Client: The target is UPF0235 protein UW94_C0013G0018, from the Parcubacteria group.

Target sequence: MKIIVHVKPRSSQAKVEQISDEEYKVWVRAVPEKGRANEEMQQLLADYFQIKRSAVRLVIGKTAREKLVEIIGK

Starting antibody Fv: VH: EVQLVQSGAEVKKPGESLKISCKGSGYTFTKHVLAWVRQMPGKGLEWMGMIYPADSWTRYSPSFQGQVTISADKSITTAYLQWSSLKASDTAMYYCARYGEEEEDVIAYWGQGTLVTVSS VL: DIVMTQTPLSSPVTLGQPASISCRSSQSLLYDFYENQVSWLQQRPGQPPRLLIYKASNRFSGVPDRFSGSGAGTDFTLKISRVEAEDVGVYYCMQNLLFPNTFGGGTKVEIK

In silico complex, binder last:
């Protein structure tokens, strides 16, 4: 399954919200530090989809606020 | 070497259908996102949408949603841009372009372009 | 959508002299404290665009070192240290932070 993820860093909450069939918003607590926001996003999506973190793969947008993400096994 | 080879120029009339192609080679076609970009005569560049060829997942710019269809045939490593009914305002150069490797993470490789001319 | 504004519209340059092109975004292109999601493209006459610079300052493979990029946040610059005849063309900035990726209006570099 492929989704577009809108990442909101430095949030007071860590949560996942489905915007549409293929769009999700993810709030992360991580400060803007290299790699931390992506790691938290991957864990939050893994928890949301009840899968391993390794099954959440960044396809493009590793250093962008909007990312194409693959959810493996869904 | 990465290559994107597009189909030849097209001269069409309003209301006609058209499907132009982009054949990728020199890389694993199914592992990279491909985008289509429009350049109207004498104008700049516009991102139209993208496709992930492994499963044909697509995303369109809002400006192009419902106006074109992006597709791929992974068995022949080819992506397509398609109109069901052309308008004179569709006259433009159309590029296919591939996103780069993990480090670049941006549009990095470009096809030669396909000129589409729509006139009555 | 993020708006990218380029100046100048046209940059006539004497061979061997420097050229400088500016790009301003409608919002910060900084992803983290360090990486700005802006690229520079070259389009020679009659040719497709070609990636020159990514992440504000990194040269893409095969790009001569006379091309350099700088800037942060909303203000970015492409420089050509010594313009050659083959550098004639239109240069575009592009933001890579959000979809759709958006482009500046272009700057034509030409030899005077």
């Amino acid at each position: 399954m492929k989704i577009i993820v809108h990442v909101k860093p430095r949030s007071s909450q860590a949560k996942v919200e489905q915007i549409s069939d293929e769009e999700y918003k993810v709030w992360v607590r991580a400060v803007p530090e290299k790699g931390r926001a992506n790691e938290e996003m991957q864990q939050l999506l893994a928890d949301y989809f009840q899968i391993k973190r390794s099954a959440v793969r960044l396809v493009i947008g590793k250093t962008a606020r909007e990312k194409l993400v693959e959810i493996i096994g869904k | 070497e990465v290559q994107l080879v597009q189909s030849g120029a097209e001269v069409k009339k309003p209301g006609e259908s058209l499907k132009i192609s982009c054949k990728g080679s020199g890389y694993t076609f199914t592992k990279h996102v491909l985008a289509w970009v429009r350049q109207m005569p004498g104008k700049g560049l516009e991102w139209m949408g993208m496709i992930y060829p492994a499963d044909s997942w697509t995303r369109y710019s809002p400006s192009f949603q419902g106006q074109v269809t992006i597709s791929a045939d992974k068995s022949i490593t080819t992506a397509y841009l398609q109109w069901s009914s052309l308008k004179a305002s569709d006259t433009a150069m159309y590029y296919c372009a591939r996103y780069g490797e993990e480090e670049e993470d941006v549009i990095a490789y470009w096809g030669q372009g396909t000129l589409v001319t729509v006139s009555s | 959508d993020i708006v990218m504004t380029q100046t100048p519209l046209s940059s006539p340059v004497t061979l061997g002299q420097p050229a400088s092109i500016s790009c301003r975004s409608s919002q910060s292109l900084l992803y983290d404290f360090y990486e700005n999601q802006v690229s520079w493209l070259q389009q020679r006459p009659g040719q497709p665009p070609r990636l020159l610079i990514y992440k504000a300052s990194n040269r893409f493979s095969g790009v001569p070192d006379r091309f350099s990029g700088s800037g942060a946040g909303t203000d970015f610059t492409l420089k050509i240290s010594r313009v050659e005849a083959e550098d004639v063309g239109v240069y575009y900035c592009m933001q890579n932070l959000l979809f759709p990726n958006t482009f500046g209006g272009g700057t034509k570099v030409e030899i005077k």

Consultant: Nothing here comes from an assay; all structures and effects on binding are a model's predictions.

Client: The first trial makes L:F33L and L:K55R, with each chain numbered sequentially, H: and L: marking the binder's heavy and light chains, and target residues unprefixed. Is the effect enhancing, neutral or detrimental?

Consultant: Neutral, as predicted. In CDR-L1, leucine rests against P32 as phenylalanine does, while in CDR-L2 arginine, like lysine, only grazes T63. The starting design remains our reference, the best so far.

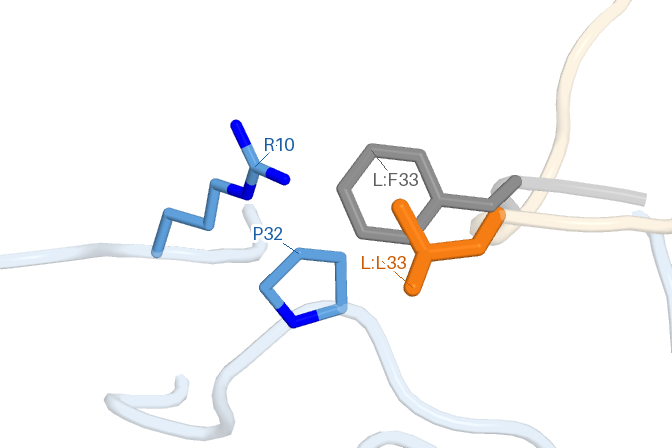
L:F33L beside R10 and P32, with the old side chain gray, the new one orange and target residues blue. These views use one predicted model apiece and draw its polar contacts as dashes; some don't hold up in repeat predictions, and the text doesn't count them.

Client: Do H:D55E and H:W57F cost us any binding?

Consultant: Yes, a loss is predicted. In the reference's CDR-H2, H:D55 forms a salt bridge with K2, while H:W57 lies against K2, I4, E22 and L68 and hydrogen-bonds to E22. The variant cannot be placed reliably, so its contacts offer no explanation.

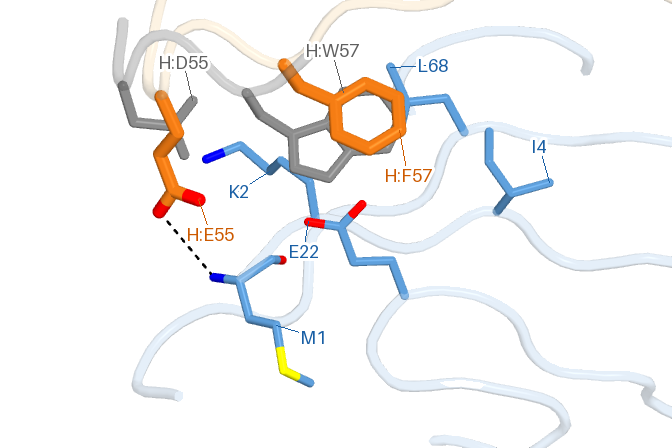
H:W57F and H:D55E with K2, I4, E22 and L68.

Client: What is the expected outcome of H:W57L with H:E102Y?

Consultant: Likely impaired relative to the reference. Leucine lacks tryptophan's broad, hydrogen-bonding ring, and tyrosine lacks the charge that pairs H:E102, in CDR-H3, with K62. Either could matter, but the new arrangement is uncertain.

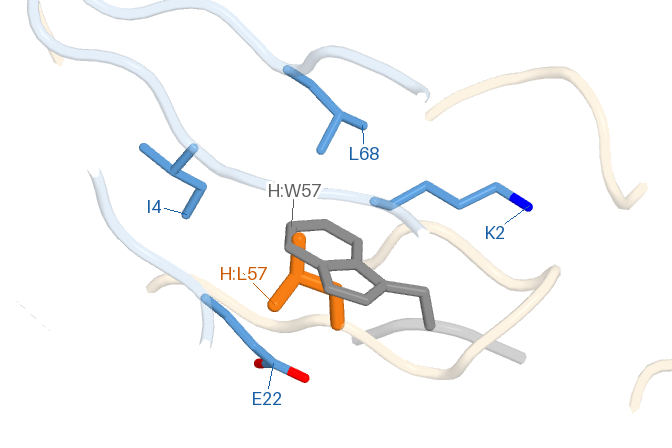
H:W57L with K2, I4, E22 and L68.

Client: Tell me whether L:L97G and L:F99V leave binding better or worse.

Consultant: Worse, by prediction. In the reference's CDR-L3, L:L97 contacts A64 and R65, and L:F99 sits against I4, I60 and E66. Smaller side chains plausibly give up that packing, though there is no dependable structure to confirm it.

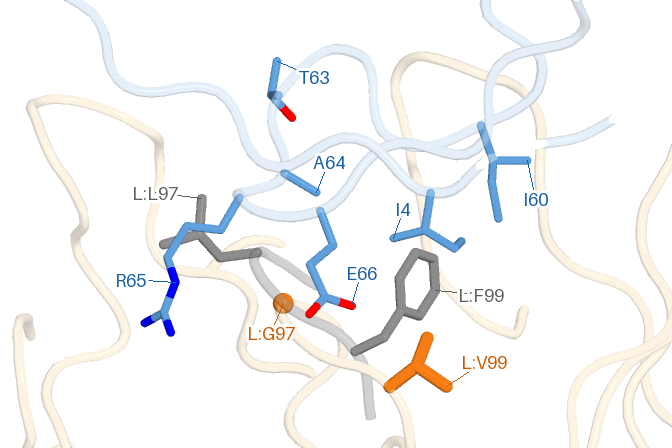
L:L97G and L:F99V with I4, I60, A64, R65 and E66.

Client: How would binding shift with L:L97D?

Consultant: It would probably strengthen greatly, and this becomes the reference. Aspartate gives up leucine's contact with A64 but forms a salt bridge with R65 and hydrogen-bonds to its backbone. L:Q27 also gains a hydrogen bond to R65, while those from L:L30 to R65 and L:Y31 to N38 disappear. Pairing with the arginine's positive charge seems to be one good way to use this position.

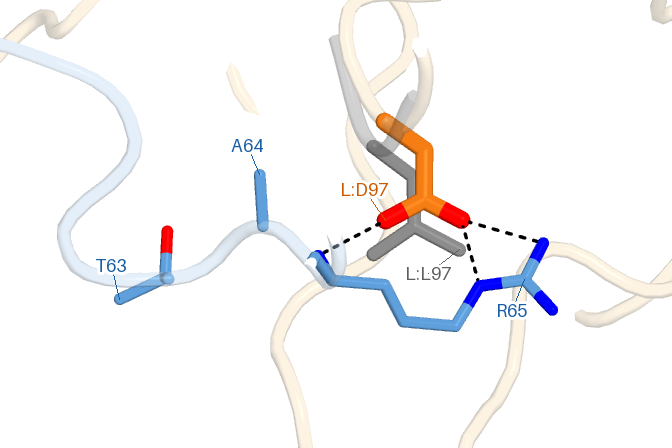
L:L97D with T63, A64 and R65.

Client: What consequence do H:V33T and L:Q27H have?

Consultant: Predicted binding becomes much weaker. Threonine in CDR-H1 meets I60 more fully than valine does, but histidine drops glutamine's hydrogen bond to R65. H:D105 and L:F99 also lose I60, and L:L98 loses R65. These losses may explain the drop, though neither change can be blamed alone.

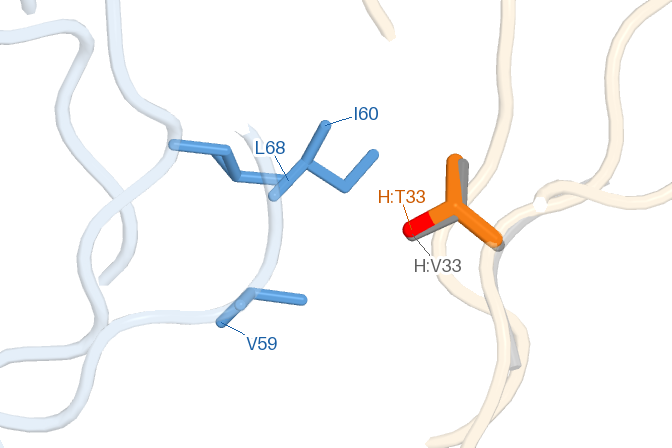
H:V33T with V59, I60 and L68.

Client: Classify H:D105H: enhancing, neutral or detrimental?

Consultant: Detrimental, in the model. Histidine in CDR-H3 keeps contact with I60 and G61 but loses aspartate's hydrogen bonds to the backbone of G61 and K62. A compact carboxylate probably suits this loop because it readily accepts bonds from backbone NH groups.

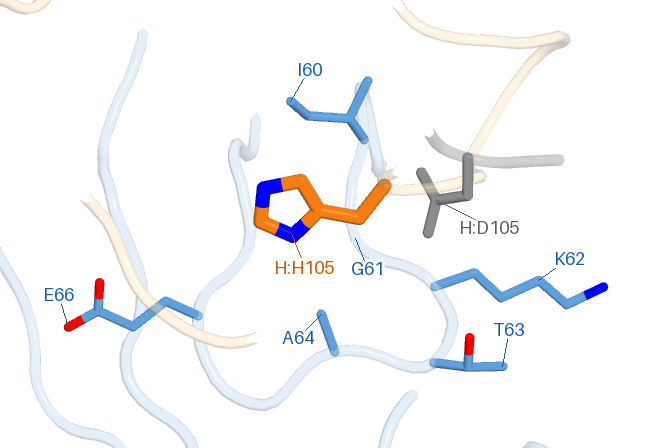
H:D105H with I60, G61, K62 and T63.

Client: Is there a cost to H:V106T with L:E35F?

Consultant: No, predicted binding improves, and both join the reference. In CDR-L1, phenylalanine settles against T63, which glutamate hardly reaches. L:K55 now meets T63 too, and H:D105 trades its I60 contact for hydrogen bonds to T63's side chain and backbone. A closer fit around T63 may be the reason. Neither residue at H:106 holds a steady target contact, but an indirect contribution is possible.

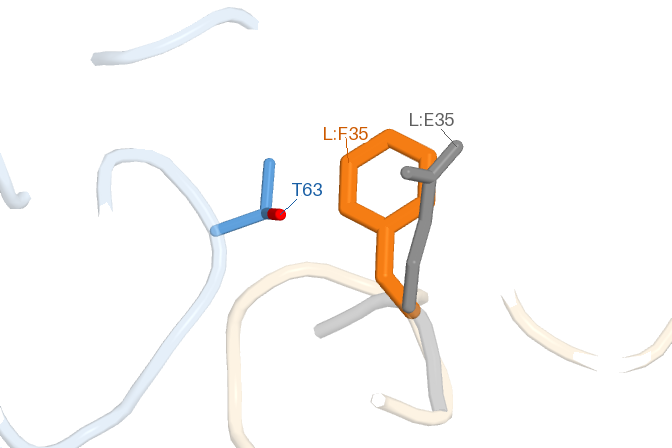
L:E35F beside T63.

Client: Report the expected outcome of L:L98V.

Consultant: Likely comparable to the reference, so leucine stays. The shorter valine keeps E66 and loses R65, while neighbouring L:D97 gains a backbone hydrogen bond with R65, perhaps compensating.

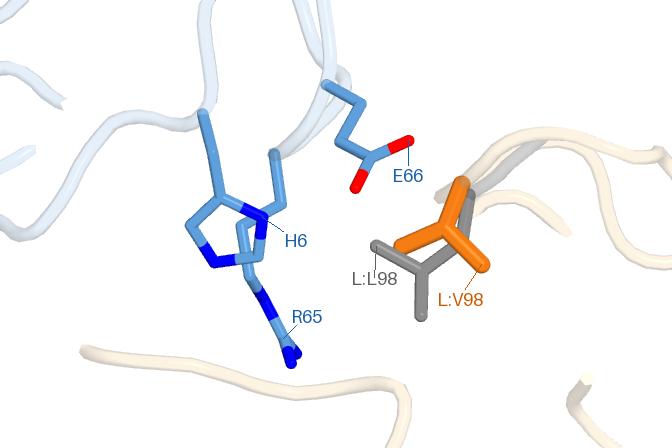
L:L98V with H6, R65 and E66.

Client: Do H:D55Y and H:R59Y leave binding better or worse?

Consultant: Far worse, the model predicts. H:Y55 lies against K2 and E70, and H:Y59 against I4, but the salt bridges from H:D55 to K2 and H:R59 to E23 are gone. H:W57 also loses its hydrogen bond to E22, H:Y52 its contact with K2, and L:F99 its contact with I60. Aromatic bulk appears a poor substitute for these charge pairs.

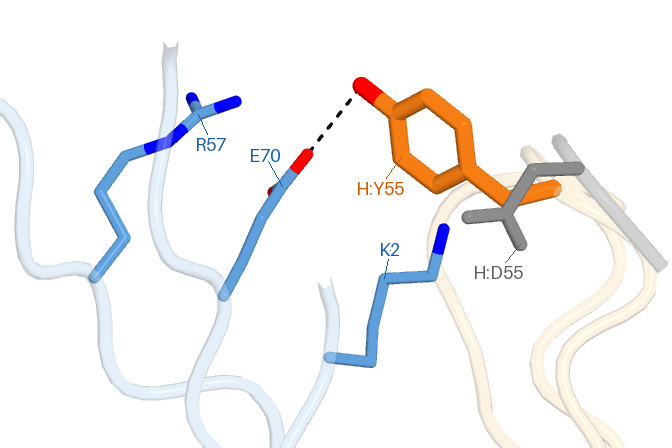
H:D55Y with K2, R57 and E70.

Client: How would binding shift if the binder took on L:F33G and L:D97I?

Consultant: It would probably not shift, and the reference stands. Glycine loses most of phenylalanine's contact with P32 and A37. Isoleucine gives up the R65 salt bridge but fits against A64 and R65, with backbone hydrogen bonds to R65 and E66. New bonds from L:Y31 to K67 and L:D32 to E33 may offset the losses, so the salt bridge looks replaceable in this setting.

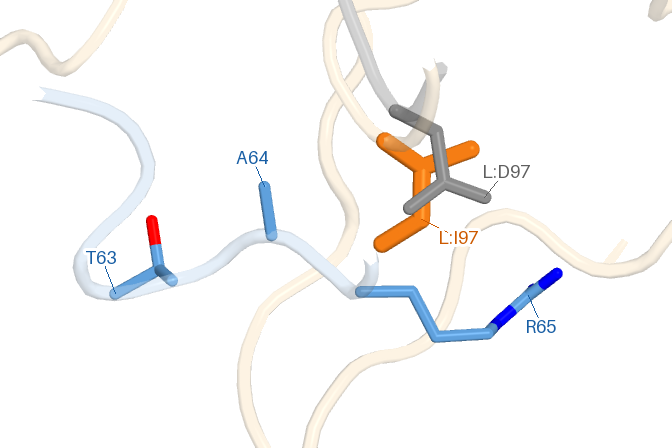
L:D97I with T63, A64 and R65.

Client: What follows for binding from H:D55Q and L:L98N?

Consultant: It is predicted to become much weaker. Glutamine loses the K2 salt bridge and merely brushes E70, while asparagine keeps E66 but not R65. Since valine at L:98 loses R65 without apparent harm, the missing charge is the likelier cause, although asparagine's polarity could also hurt.

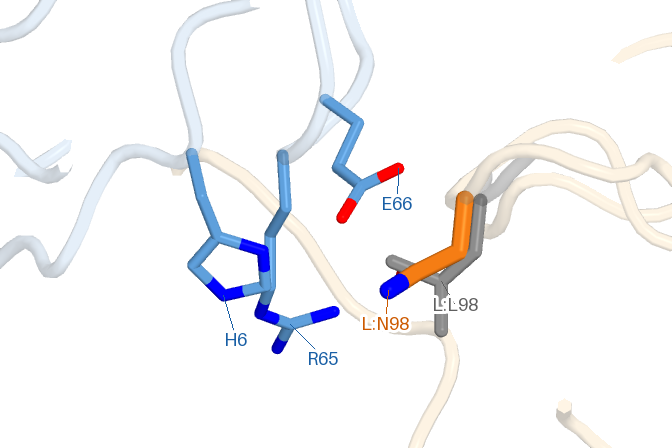
L:L98N with H6, R65 and E66.

Client: Is H:E102D enhancing, neutral or detrimental?

Consultant: Detrimental, by prediction. Glutamate lies along K62 and forms a salt bridge, whereas aspartate scarcely reaches it. H:D105 also loses its hydrogen bond to the T63 side chain. The charge is unchanged, so the shorter reach is probably responsible.

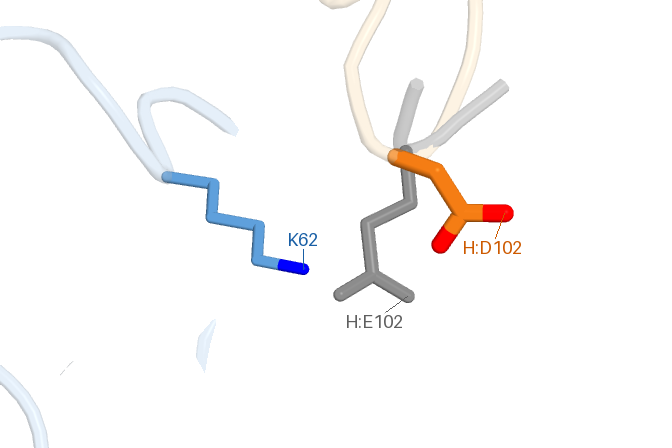
H:E102D beside K62.

Client: Do H:Y52F and L:Y34R cost us anything?

Consultant: No cost is predicted; binding holds, though neither is carried forward. Phenylalanine in CDR-H2 stays against K2 and V59 but lacks the hydroxyl that bonds to R57. Arginine in CDR-L1 reaches K34, where tyrosine has no lasting target contact. The R57 bond is either dispensable or compensated.

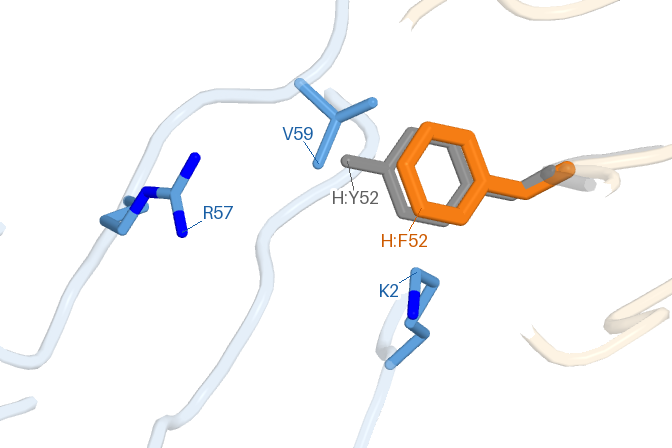
H:Y52F with K2, R57 and V59.

Client: What should we expect from H:A54P with L:N96S?

Consultant: Likely improved binding relative to the reference, and both are kept. Neither alanine nor proline at H:54 steadily touches the target, and serine at L:96 only skims A64, as asparagine does. The contacts do not explain the gain. Proline might stiffen CDR-H2, but that is conjecture.

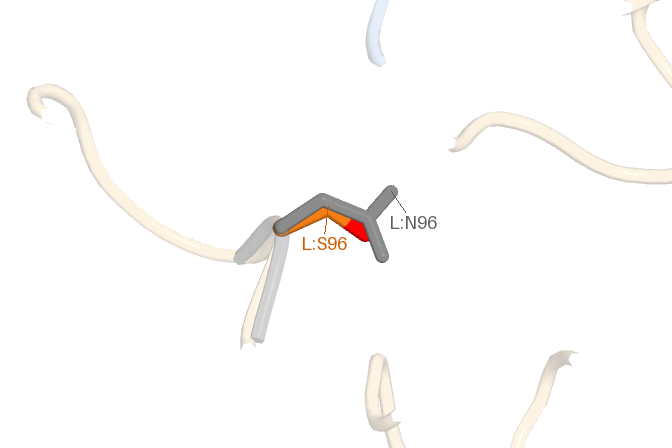
L:N96S, with no target residue near enough to be drawn.

Client: Which design comes out best overall?

Consultant: The one carrying H:A54P, H:V106T, L:E35F, L:N96S and L:L97D. It is predicted to bind far better than the start, with a confidently modelled interface.

Final sequence: VH: EVQLVQSGAEVKKPGESLKISCKGSGYTFTKHVLAWVRQMPGKGLEWMGMIYPPDSWTRYSPSFQGQVTISADKSITTAYLQWSSLKASDTAMYYCARYGEEEEDTIAYWGQGTLVTVSS VL: DIVMTQTPLSSPVTLGQPASISCRSSQSLLYDFYFNQVSWLQQRPGQPPRLLIYKASNRFSGVPDRFSGSGAGTDFTLKISRVEAEDVGVYYCMQSDLFPNTFGGGTKVEIK

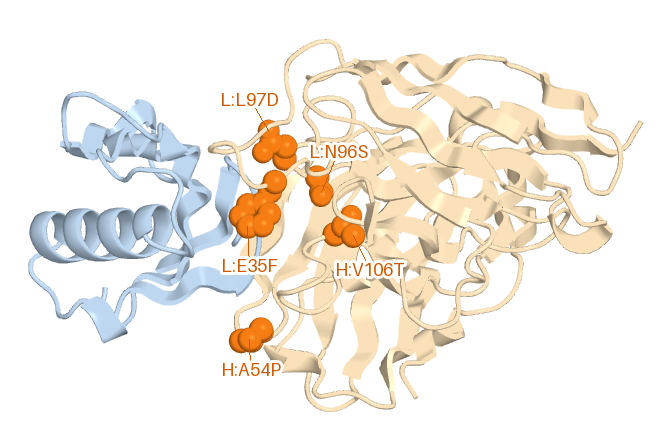
The whole final complex, with the target pale blue, the binder pale orange and side chains that differ from the start as orange spheres.

Client: What does this target want from a binder?

Consultant: The predictions favor a close fit along I60 to E66. That means aspartate at H:105 for the loop's backbone, glutamate at H:102 to reach K62, and aspartate at L:97 facing R65, although isoleucine serves there alongside L:F33G. Judging from paired changes, they also favor phenylalanine at L:35 against T63, and large aromatics at L:99 and H:57 over I4, I60 and L68. Complementary charges flank that patch, with H:D55 facing K2 and H:R59 facing E23.

L:33, L:34 and H:52 appear more tolerant, and L:98 accepts valine. The predictions argue against shortening H:E102 or putting histidine at H:105. With less certainty about individual changes, they also disfavor removing the CDR-H2 charges, shrinking H:W57 or L:F99, and combining H:V33T with L:Q27H.